User: Which surface of this bacterial two-component response regulator does the nanobody cover?

Target: MITAKILIVEDEPAIADNLAALLTAKGHKAATCCEGAEGVERARKENFDLILLDVMLPRMSGFDVCKMLRSDPKTTKIKIIMVTGLGRMGDVEEAFRAGADDYLIKPFDSARLFKKIEKVLATP

Starting nanobody: EVQLVESGGGLVQAGESLRLSCAASGSMSGVFLMGWYRQPPGKQREGVAAIARLDNIAYAESVKGRFAISKANAKNTVYLQMNSLRPEDTAVYYCKVSTRDVDYWGQGTQVTVSS

Here is the predicted structure of the unmutated complex.
Amino acid sequence: MITAKILIVEDEPAIADNLAALLTAKGHKAATCCEGAEGVERARKENFDLILLDVMLPRMSGFDVCKMLRSDPKTTKIKIIMVTGLGRMGDVEEAFRAGADDYLIKPFDSARLFKKIEKVLATP
Amino acid sequence: EVQLVESGGGLVQAGESLRLSCAASGSMSGVFLMGWYRQPPGKQREGVAAIARLDNIAYAESVKGRFAISKANAKNTVYLQMNSLRPEDTAVYYCKVSTRDVDYWGQGTQVTVSS
């Protein structure tokens, strides 16, 4: 079982807190932030293995955050799972073109979340 | 430089099925998506189905439940099983393989569904 340091970028505090609790219960270290720009800054300054990145963020979309992380040598190798309420083909294509490693559609249960995390962390 | 060979198109009656295949050759380095797009007569090209990294699958709403995309990794081949075909599914169907820098398109295969 792989354990990791995970940053959650999510503007709704209740959602972020629930995700952090789930990850902590599974043995991961979780941090949260509510804005995309803060997420980018923290990823540059701290050592994260994985970012759970909501698409719908104020001022900066999750797609833009993902592109920024991939363009910076300090953060380009961090695993990114994009989280969204929409599963349309165009949204999936945009997520992966932005550089996401995986994609998770809300709503999801904890089993689906952990399967995605394990799969992404096991991928070189 | 990915080359795509499509097959399986044709003329069918409404309610029937077709299976499209797309074999990719060349370097698959950096590929994040293989998928099917279609251009109905007089309309813009639209997405139909795609398989992305880690087997993430997405469908256009109009084909969910009727179409199924799959792949054979050993052959670098993607398939589109099209069931319960309707006249509005009539289109040229294109295979696409995407990297972050370049999209590769097949030549297209005609699917015609008569009422």

Reply: It covers a helix bearing target M89, V92, E93, F96 and R97, the stretch around D101 and D102, and another helix bearing K116 and K119. Numbering is sequential along each chain, not by antibody convention. All structures and outcomes here are computed, with no experimental test.

User: Edits go into the template, the best nanobody so far. What about F to Y at position 32, L to V at 54 and R to T at 100?

Reply: F32 in CDR1 packs against target F96 and R97, L54 in CDR2 against target D102 and K119, and R100 in CDR3 hydrogen-bonds to target R97's backbone. Predicted binding is sharply reduced. No reliable pose emerges to show why.

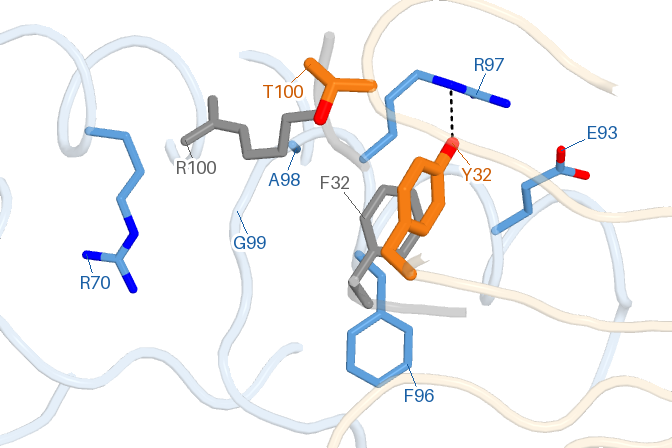
Edits at 32 and 100 near target F96 and R97, with old side chains gray, new ones orange and target residues blue. Only one of the repeated predictions is pictured each time, with dashes for its possible hydrogen bonds; some don't hold up in repeat predictions, and the text doesn't count them.

User: And V to A at 31, F to W at 32 and N to Y at 56?

Reply: V31 has no steady contact, F32 lies against target F96 and R97, and N56 in CDR2 touches target F96 and hydrogen-bonds to D102 and K116. The variant is predicted to stabilize the complex and becomes the template. W32 keeps target F96, while Y56 trades those hydrogen bonds for packing on target V92, F96, Y103 and I105. Burying this hydrophobic patch may help, though no edit is isolated.

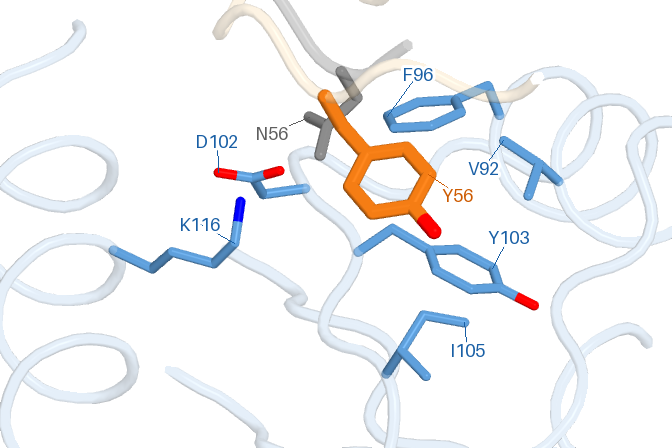
N to Y at 56, beside target V92, F96 and Y103.

User: Y to F at 59 with S to G at 98?

Reply: Y59 in CDR2 grazes target M89, and S98 in CDR3 grazes target R97. Predicted binding is improved, so both edits carry forward. F59 still grazes, G98 has no steady partner, and binder R53 regains packing on target F96 lost in the previous variant. These small shifts don't clearly explain the gain.

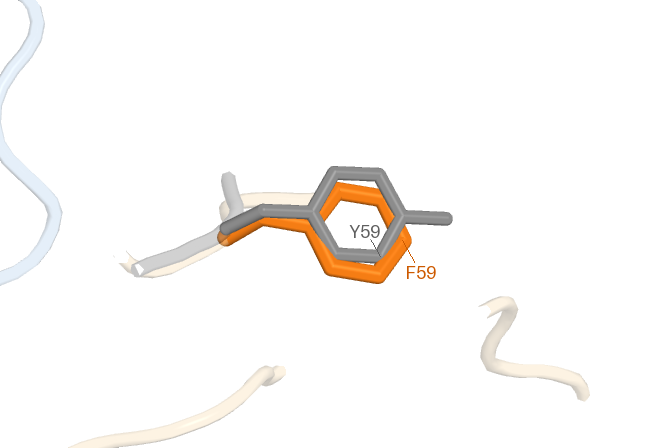
Y to F at 59, with no target residue close enough to draw.

User: G to D at 30 with R to V at 100?

Reply: Neither holds a steady contact in this template. Predicted binding is essentially unchanged, and the template stays. The new residues also lack partners, which probably explains the tolerance.

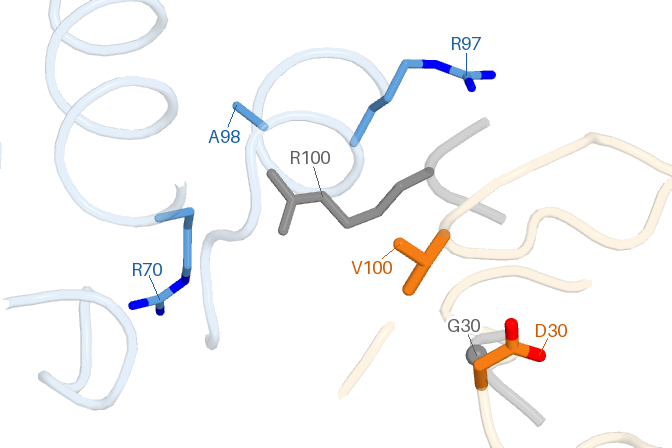
Edits at 30 and 100, with target R70, R97 and A98.

User: L to I at 33, L to Y at 54 and Y to N at 56?

Reply: L33 in CDR1 rests on target E93. L54 packs against target D102, K119 and V120, with a backbone hydrogen bond to K119. Y56 covers target V92, F96 and Y103. The variant is expected to be a much weaker binder. Its pose is uncertain, but crowding at 54 or lost packing at 56 could contribute.

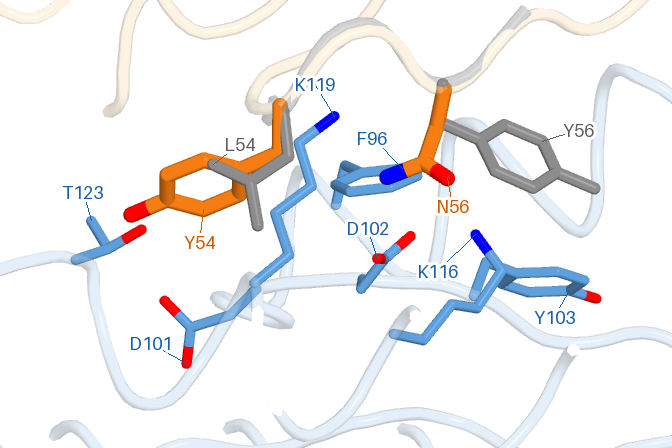
Edits at 54 and 56 overlaid on the template's pose, near target F96, D102 and K119.

User: R to K at 53, Y to H at 56 and R to I at 100?

Reply: R53 in CDR2 packs on target F96 and forms a salt bridge with D101, Y56 covers the hydrophobic patch, and R100 is free. These edits are predicted to destabilize the complex greatly, leaving no dependable pose. Lysine keeps the charge but lacks arginine's flat hydrogen-bonding group, and histidine covers less than tyrosine; either could matter.

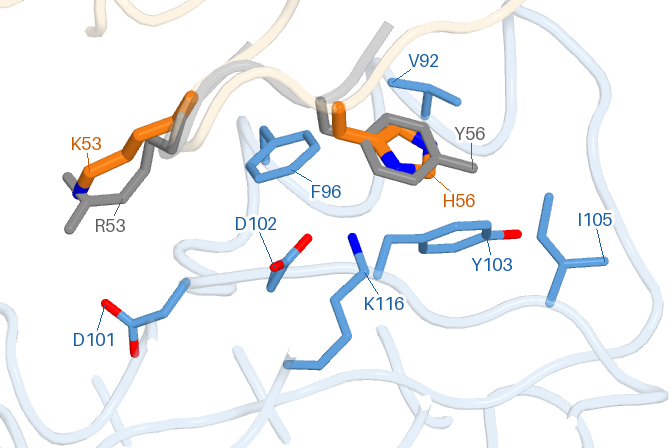
Edits at 53 and 56, near target F96, D101 and Y103.

User: What about R to Y at 53 alone?

Reply: This replaces the arginine spanning target F96 and D101. Predicted binding is greatly reduced, and no clear pose forms. A rigid, neutral ring probably cannot reproduce arginine's flexible reach and charge pairing.

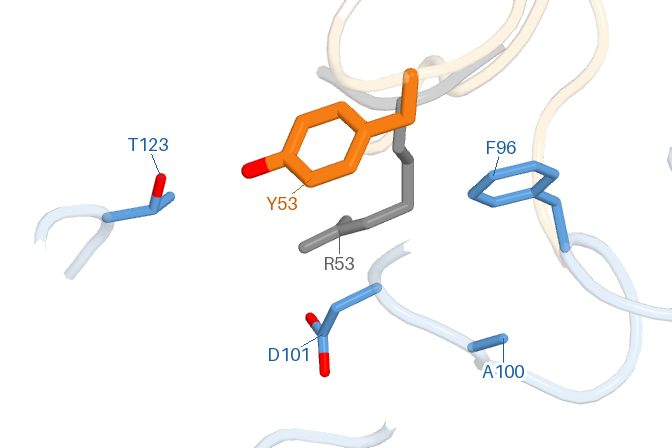
R to Y at 53, near target F96 and D101.

User: L to Q at 54 with R to L at 100?

Reply: L54 sits against target D102, K119 and V120; R100 has no partner. A far weaker binder is expected, with no settled pose. Since position 100 tolerates valine, the likelier cause is polar glutamine replacing leucine's hydrophobic packing.

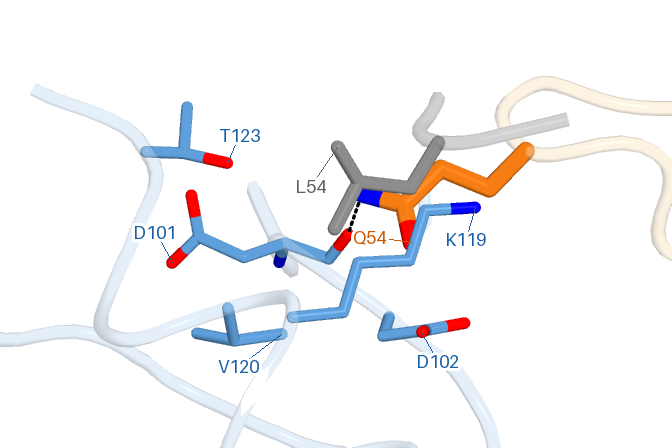
L to Q at 54, near target K119 and V120.

User: Y to S at 56 with R to Y at 100?

Reply: Y56 lies on target V92, F96 and Y103, while R100 is unengaged. The pair is predicted to destabilize the complex strongly. S56 hydrogen-bonds to target D102 and K116, and Y100 brushes target F96. These contacts apparently cannot replace the lost aromatic packing.

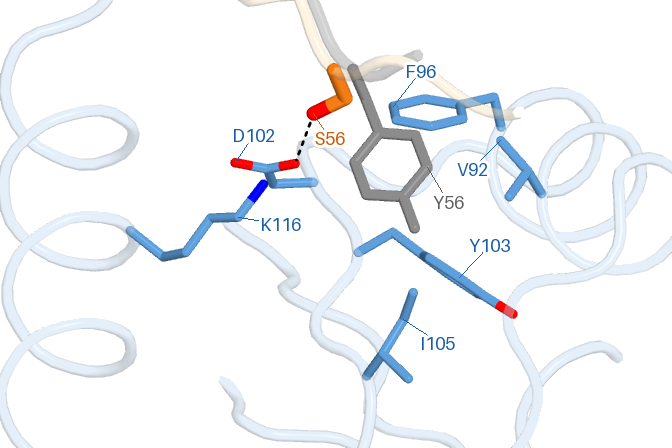
Y to S at 56, among target F96, D102 and K116.

User: R to Q at 53?

Reply: R53 contacts target F96 and D101. Predicted binding is reduced. Q53 still packs on target F96 but loses the salt bridge, suggesting that a flexible chain does part of the job and arginine's charged tip adds more.

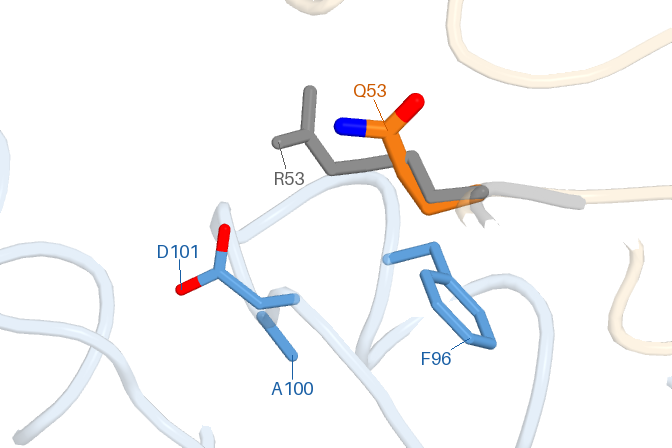
R to Q at 53, near target F96 and D101.

User: A to L at 52 with Y to Q at 56?

Reply: Both A52 in CDR2 and Y56 touch target F96, and Y56 also reaches V92 and Y103. Predicted binding is heavily reduced, without a trustworthy pose. Losing the ring at 56 may suffice, so leucine's own effect is unknown.

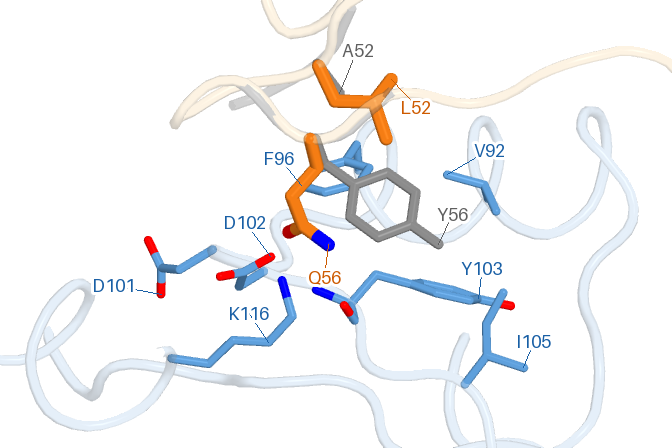
Edits at 52 and 56 overlaid on the template's pose, near target V92 and F96.

User: Y to S at 56, F to W at 59 and D to P at 103?

Reply: Y56 covers the patch, F59 grazes target M89, and binder D103 in CDR3 forms a salt bridge with target R97, close to like-charged E93. The variant is expected to be a much weaker binder. S56 hydrogen-bonds to target D102 and K116 and touches Y103, W59 skims target G87 and M89, and P103 has no steady contact. Losing both ring and salt bridge plausibly hurts.

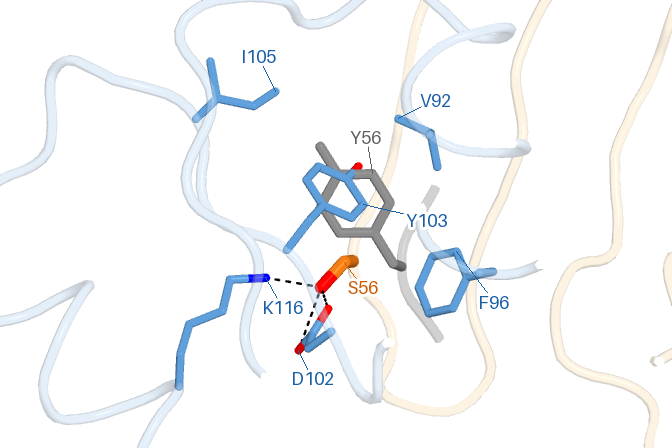
Y to S at 56, with target D102, Y103 and K116.

User: R to Y at 53, L to Q at 54 and T to E at 99?

Reply: R53 pairs with target D101, L54 packs by target K119 and V120, and T99 in CDR3 brushes target R97. Predicted binding is severely reduced, and the pose is unresolved. Tyrosine at 53 is damaging even alone, so little can be inferred about the others.

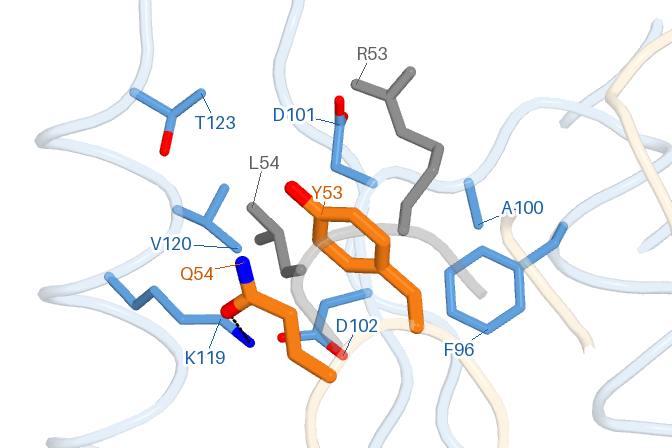
Edits at 53 and 54, near target D101, K119 and V120.

User: A to T at 52, L to V at 54 and Y to D at 56?

Reply: A52 and Y56 share target F96, and L54 reaches target V120. The set is predicted to destabilize the complex greatly. No reliable pose results, but valine shortens the reach at 54, and aspartate may put negative charge near target D102.

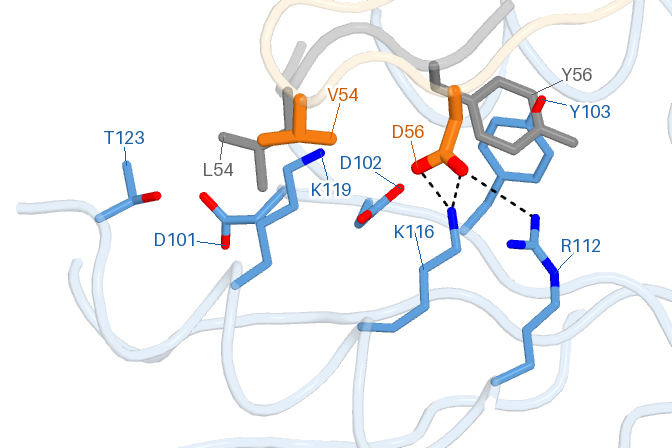
Edits at 54 and 56, near target D102, K116 and K119.

User: L to K at 33, R to L at 100 and D to S at 103?

Reply: L33 rests on target E93, R100 is free, and binder D103 pairs with target R97. A far weaker binder is expected, with no credible pose. Lysine might pair with target E93, but also brings positive charge near target R97 just as that residue loses its acidic partner.

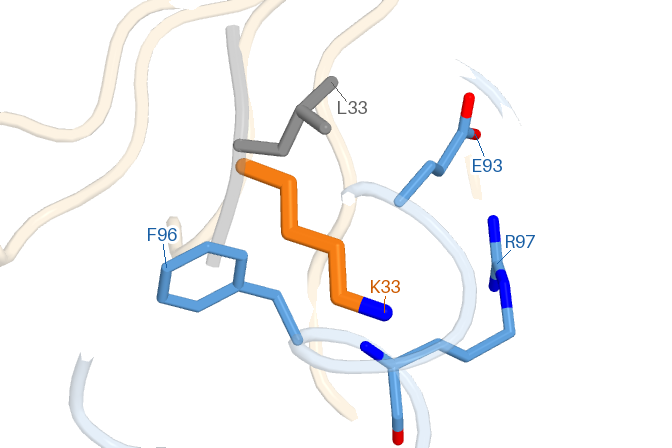
L to K at 33 overlaid on the template's pose, near target E93 and R97.

User: A to F at 52?

Reply: A52 touches only target F96. This edit is predicted to stabilize the complex greatly and is kept. F52 packs against target V92, E93 and F96, probably filling space along the helix that alanine leaves empty.

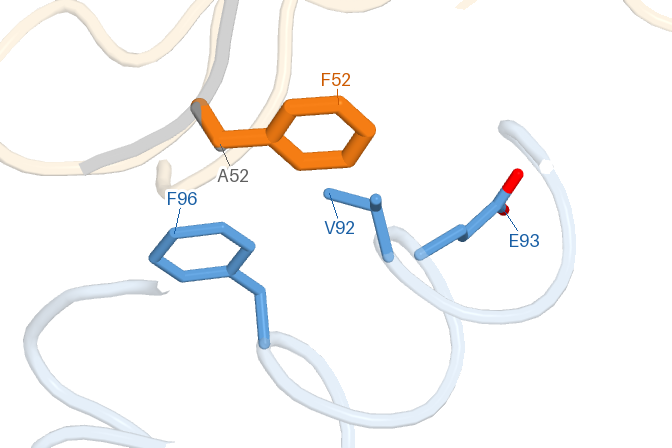
A to F at 52, against target V92, E93 and F96.

User: Which design is best overall?

Reply: That variant, with predicted binding greatly improved over the start. It carries A31, W32, F52, Y56, F59 and G98.

Final nanobody: EVQLVESGGGLVQAGESLRLSCAASGSMSGAWLMGWYRQPPGKQREGVAAIFRLDYIAFAESVKGRFAISKANAKNTVYLQMNSLRPEDTAVYYCKVGTRDVDYWGQGTQVTVSS

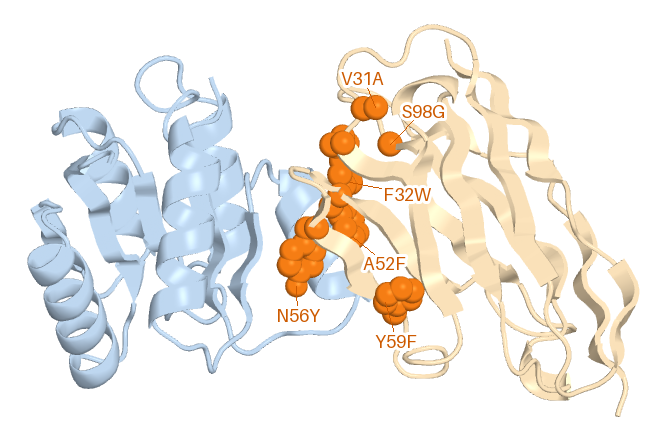
The final complex, with target pale blue, binder pale orange and side chains differing from the start as orange spheres.

User: So what does this target want from a binder?

Reply: The predictions favor aromatic side chains around target F96: binder F52, with the clearest evidence, alongside Y56 and W32. They favor arginine at 53, which in the final model hydrogen-bonds to the backbone of target F96 and A100 instead of pairing with D101, and leucine at 54 against target K119 and V120.

Binder L33, Y37 and K96 meet target E93, binder D103 pairs with target R97, and binder Y37 and A58 cover target M89, though none is varied alone. Positions 30 and 100 appear more tolerant.

The predictions argue against tyrosine or glutamine at 53 and, from combined edits only, against replacing L54 or putting smaller polar residues at 56.